# Designing a minibinder around a loop tyrosine

A tyrosine set between an arginine and a proline was the landmark of this site, on an NPCBM/NEW2 domain-containing protein from an unclassified Streptomyces. All structures and binding effects described here were computed, and none was measured.

Target sequence: MVTPSATAPASPTEAPPQTPAPTTRTTAPPKGETKSLIRDLHPIETDRYPYDVGPVTVAGKTYPATLTTTCSVATWQLDRKYSTLRTGLAVTETTRSGYTFVFTVEKDGNEVSTVTREAGDPVLPLTVDVRDAFRVTLRMDSCGEPNGKAAWIDPVVTG

Starting minibinder, 63 residues: QLYPYSNYEVPVEELDKFLEKLNAKDLMKAYDPKKPGFWQSEDGKVFVMILDDGKAHVKVRED

Structure prediction before any mutation:
């Protein structure tokens, strides 16, 4: 088995080009290209309650593009086009003391990252390896805190 | 292609009638408006969240 990432992309373009070859963009963005899970993609599946999209304020700083929730699970189609997921993690300061929100990232149904946050925690940057993933799920279904929200801050995938 | 939801808040006692207007019959059969919880319609277009504040939060997918 050859390393799939290095070999497969090189072969499809040996036919310059008589015709408009299907653009390679239908299979992957150019390396390093970033897609927002808020602006550029949308979930193919949602459980519990849909994420809200909008700003969140943490420690006096407002982050304009977040997914916020009291209890949500959402899945995006990645089609193996991306290598990394980046997001900030935060909870609103209205969250009762001692309550823990649990953020889980799943890759094709398998948990690959689990991180907790409480009120007062600084925003935590998170990077997750999503190479070869068909789907990614952002799960926050702790579901027990009516006075606070969990936030995924500016979640993006990069190819 | 953002999240295209219309958002509503209704008193829990009015939720049944609101869902009837939305043609969300399967959701009405599966939920209990007297308890906190989360429900969605079988077509995935209507979501209901009931919290302990006497209000139901409803999201309706527009497309």
């Amino acid at each position: 088995m050859v390393t799939p990432s290095a070999t497969a992309p090189a072969s499809p373009t040996e036919a310059p080009p008589q015709t408009p070859a299907p653009t390679t963009r239908t299979t992957a963005p150019p390396k390093g290209e970033t897609k927002s899970l808020i602006r550029d993609l949308h979930p193919i599946e949602t459980d519990r309650y849909p994420y809200d999209v909008g700003p969140v304020t943490v420690a006096g700083k407002t982050y304009p593009a977040t997914l916020t929730t009291t209890c949500s699970v959402a899945t995006w189609q990645l089609d193996r086009k991306y290598s990394t997921l980046r997001t900030g993690l935060a909870v609103t300061e209205t969250t009762r003391s001692g309550y823990t929100f649990v953020f889980t990232v799943e890759k094709d149904g398998n948990e690959v990252s689990t991180v907790t946050r409480e009120a007062g925690d600084p925003v935590l940057p998170l990077t997750v390896d999503v190479r070869d993933a068909f789907r990614v799920t952002l799960r926050m279904d702790s579901c027990g805190e009516p006075n606070g929200k969990a936030a995924w801050i500016d979640p993006v995938v990069t190819g | 292609q953002l999240y295209p939801y219309s958002n509503y808040e209704v008193p829990v006692e009015e939720l049944d009638k609101f869902l009837e207007k939305l043609n969300a019959k399967d959701l009405m059969k599966a939920y209990d408006p007297k308890k906190p919880g989360f429900w969605q319609s079988e077509d995935g277009k209507v979501f209901v969240m009931i919290l302990d504040d006497g209000k139901a939060h409803v999201k309706v997918r527009e497309d």

That tyrosine, Y49, lay in a target loop with R48 and P50, near the strand residues T46 and D52. The starting binder met this stretch with Y5, F38, F47, M49 and K59, all on strands. Each trial mutated the incumbent, the best design so far, and was compared with it.

## Trial 1: Y3->M and F47->N

The binder's Y3, in a loop, rested on target P43, while F47, on strand 3, lay against target T46, Y49 and P50. Replacing both was predicted to weaken binding greatly, and the starting design remained the incumbent. The variant could not be placed reliably on the target. Small, polar asparagine seemed a poor substitute for a ring beside tyrosine and proline, but either mutation could have been responsible.

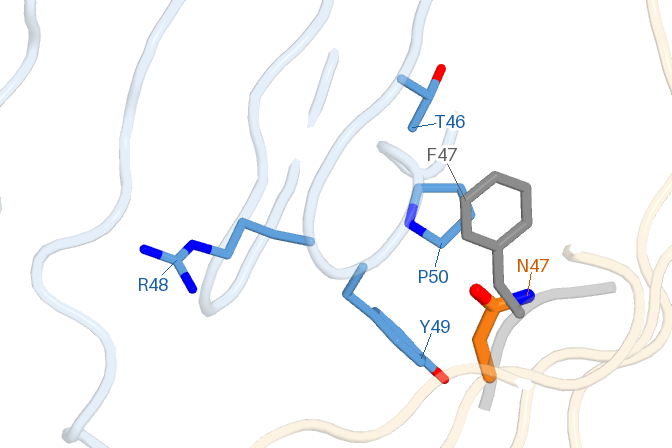
F47->N near target T46, R48, Y49 and P50, with the old side chain in gray, the new one in orange and target residues in blue. The close-ups each come from a single predicted structure, whose polar contacts are dashed; some don't hold up in repeat predictions, and the text doesn't count them.

## Trial 2: L2->F

In the binder's N-terminal loop, L2 only grazed target I38 and H42. Phenylalanine was expected to enhance affinity, and this variant became the incumbent. F2 nestled against target I38, P43, Y51, V53, L67 and W76 and formed a backbone-to-backbone hydrogen bond with I38, while binder Y3 gained contact with target H42. The larger ring probably reached a hydrophobic patch that leucine had left mostly uncovered.

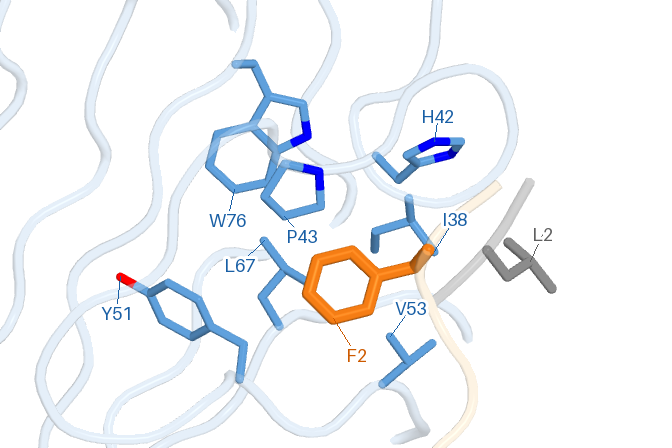
L2->F among target I38, H42, P43, Y51, V53, L67 and W76.

## Trial 3: M49->K and H57->R

Binder M49, on strand 3, leaned on target Y49, which H57 on strand 4 only brushed. With both mutated, the design was predicted to bind far worse, so it was dropped. No dependable binding arrangement emerged. Placing two positive charges near the same ring may have been costly, though this trial could not divide the blame.

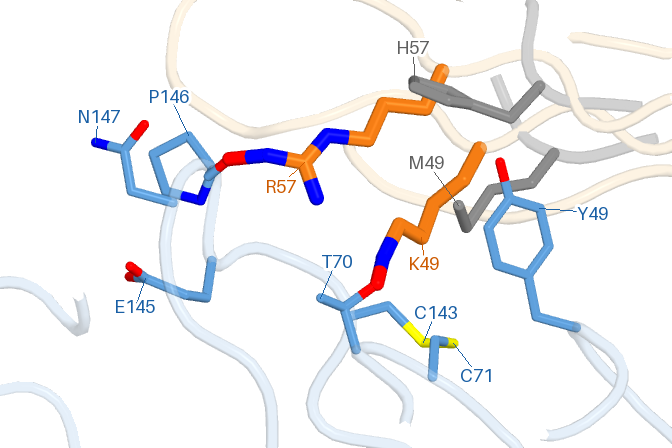
M49->K and H57->R near target Y49, T70, E145 and P146.

## Trial 4: M49->K

This time only the methionine lying against target Y49 was replaced. The mutation was predicted to be very harmful and was not kept. Again the binder's position was uncertain, so lysine alone sufficed to cause a large setback. Both side chains are long and flexible, but lysine ends in a charge that is costly to shield from water, which probably suited this spot poorly.

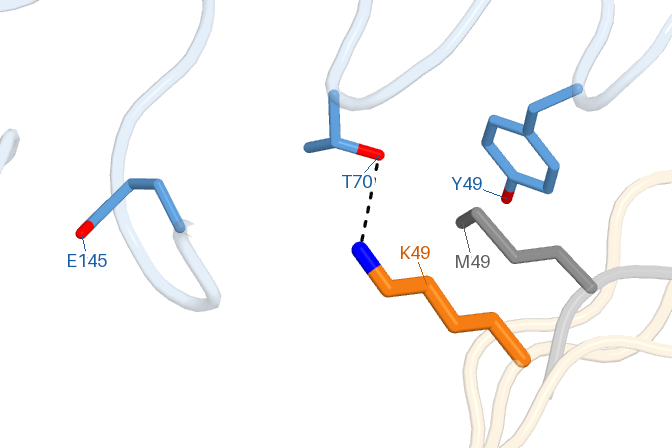
M49->K beside target Y49, T70 and E145.

## Trial 5: Q40->H and F47->W

Binder Q40, on strand 2, hydrogen-bonded to the backbone of target T46, and F47 covered target T46, Y49 and P50. Together the mutations were predicted to strengthen binding, and both entered the incumbent. W47 kept the phenylalanine's partners and added target R48. H40 made no lasting contact, and binder F2 lost touch with target Y51. The broader indole ring was a plausible source of the gain, but the pair did not isolate it.

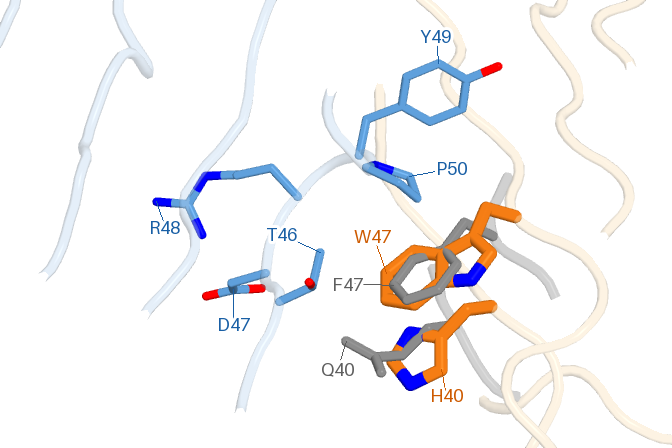
F47->W and Q40->H near target T46, D47, R48, Y49 and P50.

## Trial 6: W47->F

This reversion kept binder H40 while replacing the tryptophan that spanned target T46, R48, Y49 and P50. It was expected to reduce affinity sharply, so W47 stayed. Phenylalanine no longer reached R48, and binder K59 lost its backbone hydrogen bond to target Y49. With H40 present, tryptophan therefore mattered in its own right, probably because it covered more of the loop and helped seat the neighboring strand.

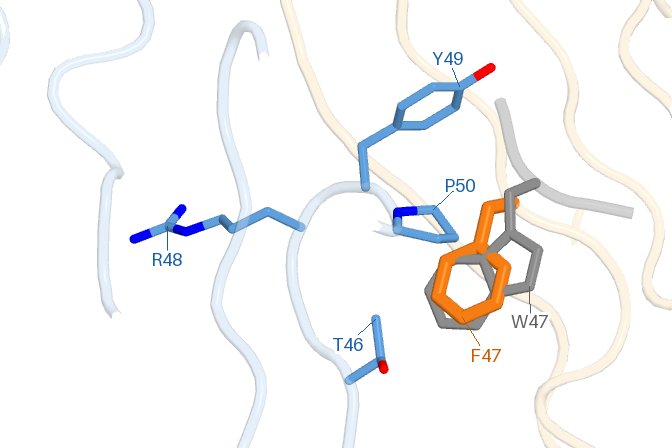
W47->F against target T46, R48, Y49 and P50.

## Trial 7: H40->K and M49->K

Binder H40 had no persistent partner on the target, whereas M49 touched target Y49. The double lysine variant was predicted to bind much worse and was set aside. Yet K40 hydrogen-bonded to the backbone of target T46, K49 still lay against the tyrosine, and binder W47 gained contact with target D47. These contacts did not explain the loss. A poorly accommodated charge at binder position 49 would fit trial 4, although K40 could also have contributed.

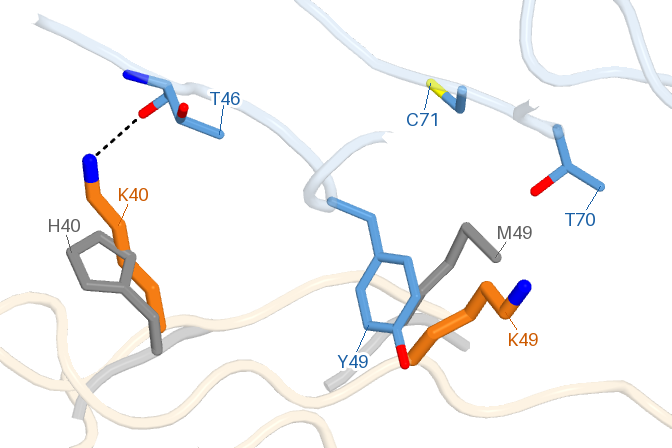
M49->K and H40->K near target T46, Y49, T70 and C71.

## Trial 8: F2->L and K59->P

Binder F2 sat against target I38, P43, V53, L67 and W76. K59, on strand 4, lay along target Y49 and P50, with a backbone hydrogen bond to Y49 and a salt bridge to target D52. Changing both was predicted to weaken binding severely, and neither mutation was retained. The modelled complex was too uncertain to interpret. Leucine undid the favorable change of trial 2, while proline lacks both a charge and a backbone NH and tends to disrupt strands. Both could have hurt.

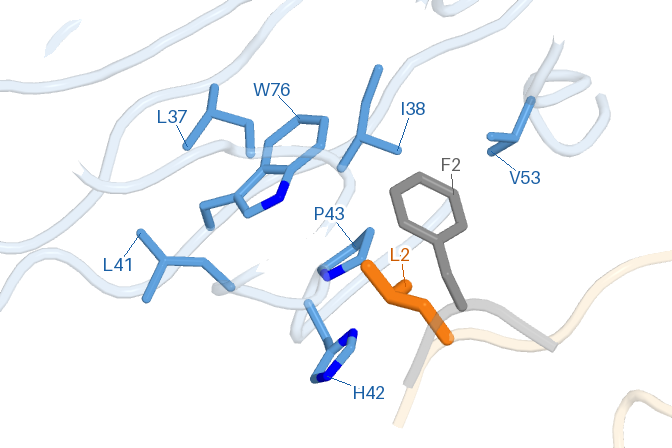
F2->L near target I38, H42, P43, V53 and W76, with the variant overlaid on the earlier design's pose.

## Trial 9: H40->K

Here binder H40, which lacked a regular target contact, was mutated alone. Lysine was predicted to be strongly harmful, and the histidine stayed. K40 found no stable partner either, but the binder shifted: its L51 gained contact with target C143 and its F2 left target I38. The effect was apparently indirect, and the contacts offered no clear cause.

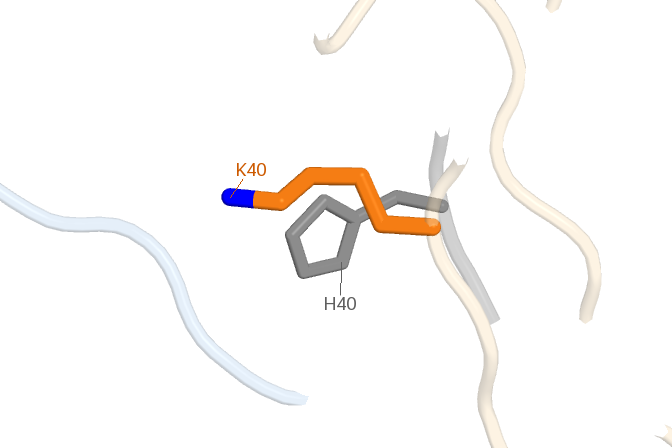
H40->K, with no target residue close enough to be drawn.

## Trial 10: K59->F

The lysine that paired with target D52, touched P50 and hydrogen-bonded through its backbone to Y49 was now replaced alone. A large drop in affinity was expected, leaving the incumbent unchanged. The binder adopted a different pose, with F59 against target P55, T62 and P64. Lysine probably helped fix the original placement by offering both a nonpolar stem and a charged tip. Phenylalanine, like proline, could not supply the salt bridge.

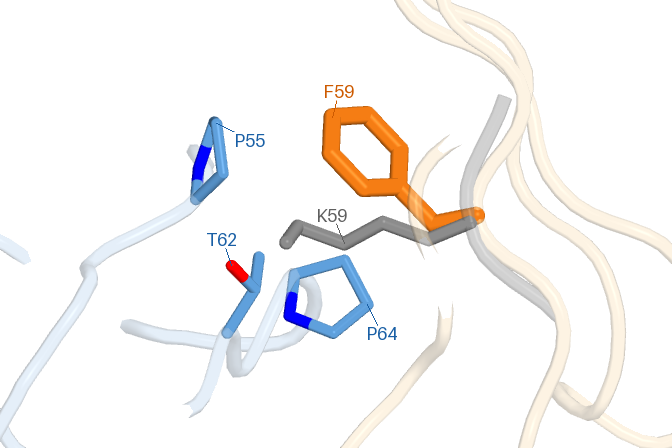
K59->F near target P55, T62 and P64, with the old binder overlaid on the new pose.

## Trial 11: N7->Y

On strand 1, binder N7 formed a hydrogen bond with target D52. Tyrosine was predicted to weaken binding and was not adopted. Y7 lost that bond and only skimmed target Y49. Binder M49 gained contact with target T70, and K59 hydrogen-bonded to the backbone of target P50, but V58 and K59 lost their backbone bonds to Y49, and F2 lost target W76. The bulky ring seemingly disturbed a polar arrangement that the compact amide had fitted.

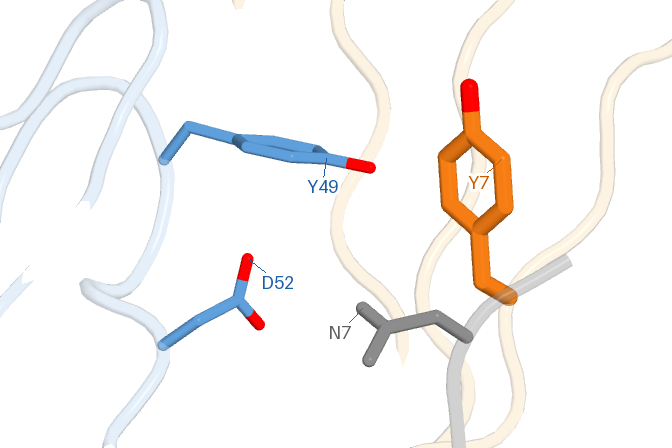
N7->Y beside target Y49 and D52.

## Trial 12: Y5->Q

Binder Y5, also on strand 1, rested its ring on target P50. Glutamine was predicted to be harmless but brought no real gain, so Y5 remained. Q5 made only glancing contact with target P50, Y51 and D52, and binder H57 lost its backbone hydrogen bond to target Y49. Aromatic rings often pair well with proline, but this one apparently contributed little that was essential.

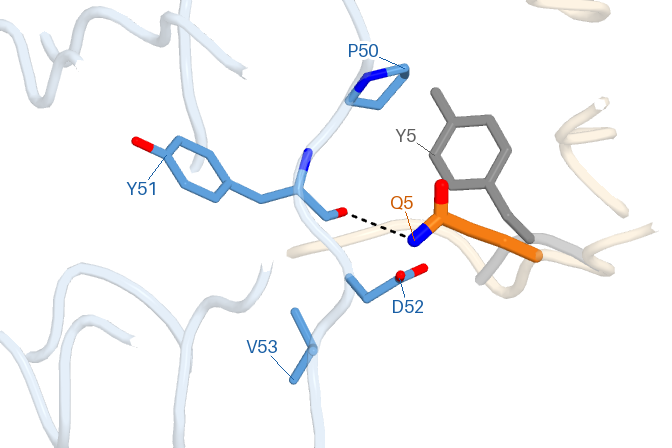
Y5->Q near target P50, Y51, D52 and V53.

## Trial 13: L51->F

From a binder loop, L51 pressed against target P146. The phenylalanine variant was predicted to bind far worse and was discarded. It had no well-defined place on the target, so new contacts could not be assessed. A rigid ring may have been too large or the wrong shape for the space beside the proline.

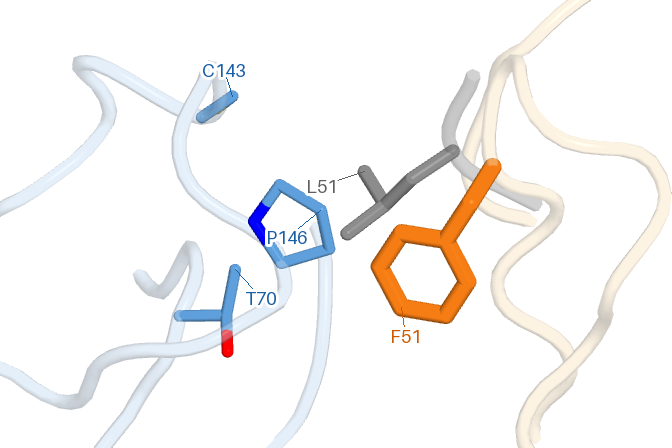
L51->F near target T70, C143 and P146, with the variant overlaid on the earlier design's pose.

## Trial 14: H57->R

In the incumbent, binder H57 lay against target Y49 and made a backbone hydrogen bond to it. Arginine was predicted to be helpful and was carried forward. R57 preserved the hydrogen bond but gave up the packing, so the contacts did not account for the gain. The result did suggest that lysine at binder position 49 had been the main liability in trial 3.

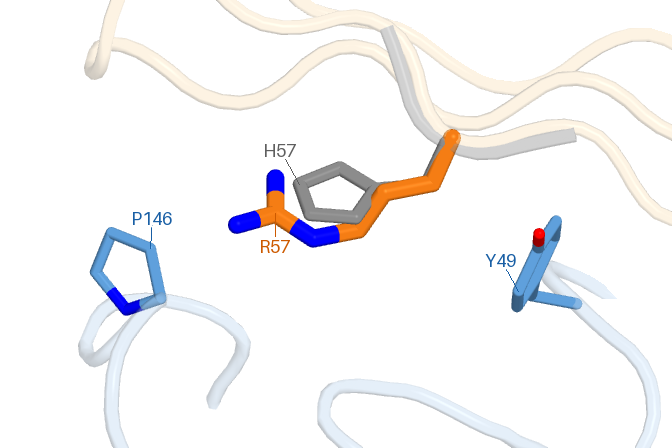
H57->R near target Y49 and P146.

## Trial 15: D52->S

The binder's own D52, a loop residue, had only slight contact with target P146. Serine was expected to reduce affinity greatly, and the aspartate was kept. The variant's placement was unreliable, which so faint a contact could hardly explain. Aspartate often stabilizes turns, so it may have shaped the loop that presented binder L51.

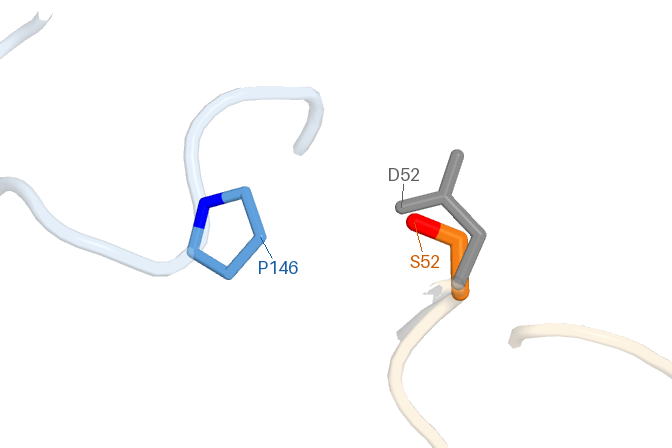
Binder D52->S near target P146, with the variant overlaid on the earlier design's pose.

## Trial 16: F38->M

On strand 2, binder F38 fitted against target R48, C71 and C143. Methionine was predicted to weaken binding drastically and was rejected. No trustworthy complex was obtained. Although also hydrophobic, methionine lacks the flat, rigid face that probably suited the arginine side chain and the cysteine sulfurs.

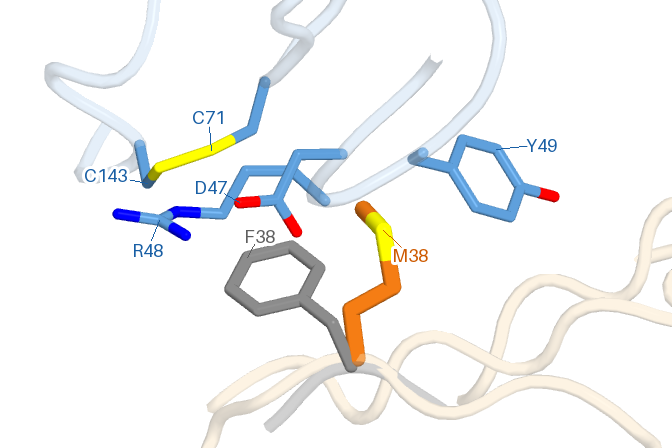
F38->M near target R48, Y49, C71 and C143, with the variant overlaid on the earlier design's pose.

## What this target wants from a binder

The best design came from trial 14 and carried L2->F, Q40->H, F47->W and H57->R. It was predicted to bind far better than the start, with a confidently modelled interface.

Final sequence: QFYPYSNYEVPVEELDKFLEKLNAKDLMKAYDPKKPGFWHSEDGKVWVMILDDGKARVKVRED

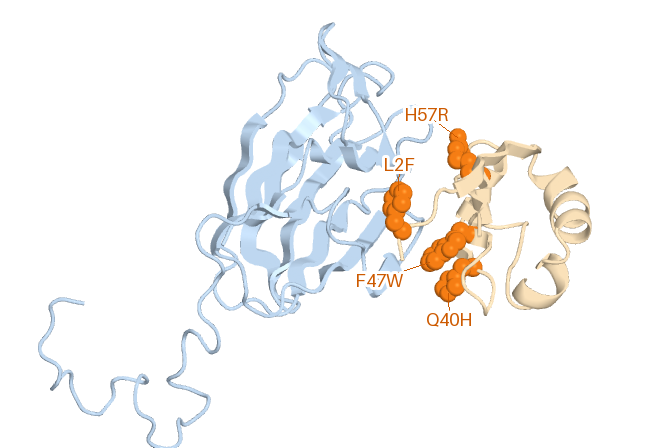
The final complex, with the target in pale blue, the binder in pale orange and side chains that differ from the start as orange spheres.

The predictions favored surrounding the target's Y49 loop. On the binder, that meant tryptophan at 47 across target T46, R48, Y49 and P50, uncharged methionine at 49 against target Y49 and T70, and phenylalanine at 38 against target R48, C71 and C143. Binder R57, V58 and K59 made backbone hydrogen bonds to Y49, and K59 supplied a positive charge for target D52.

Around this core, the predictions favored binder phenylalanine at 2, although its only clear partner in the final model was target V53, and leucine at 51, which joined binder D53 against target P146. They also preferred binder N7, H40 and D52 to the alternatives tried, while position 5 tolerated glutamine.

The changes to avoid, by these predictions, were lysine at binder positions 40 or 49, a smaller ring at 47, methionine at 38, serine at 52, and aromatic bulk at 7, 51 or 59. Larger rings were predicted to help only at positions 2 and 47, where they reached additional target surface.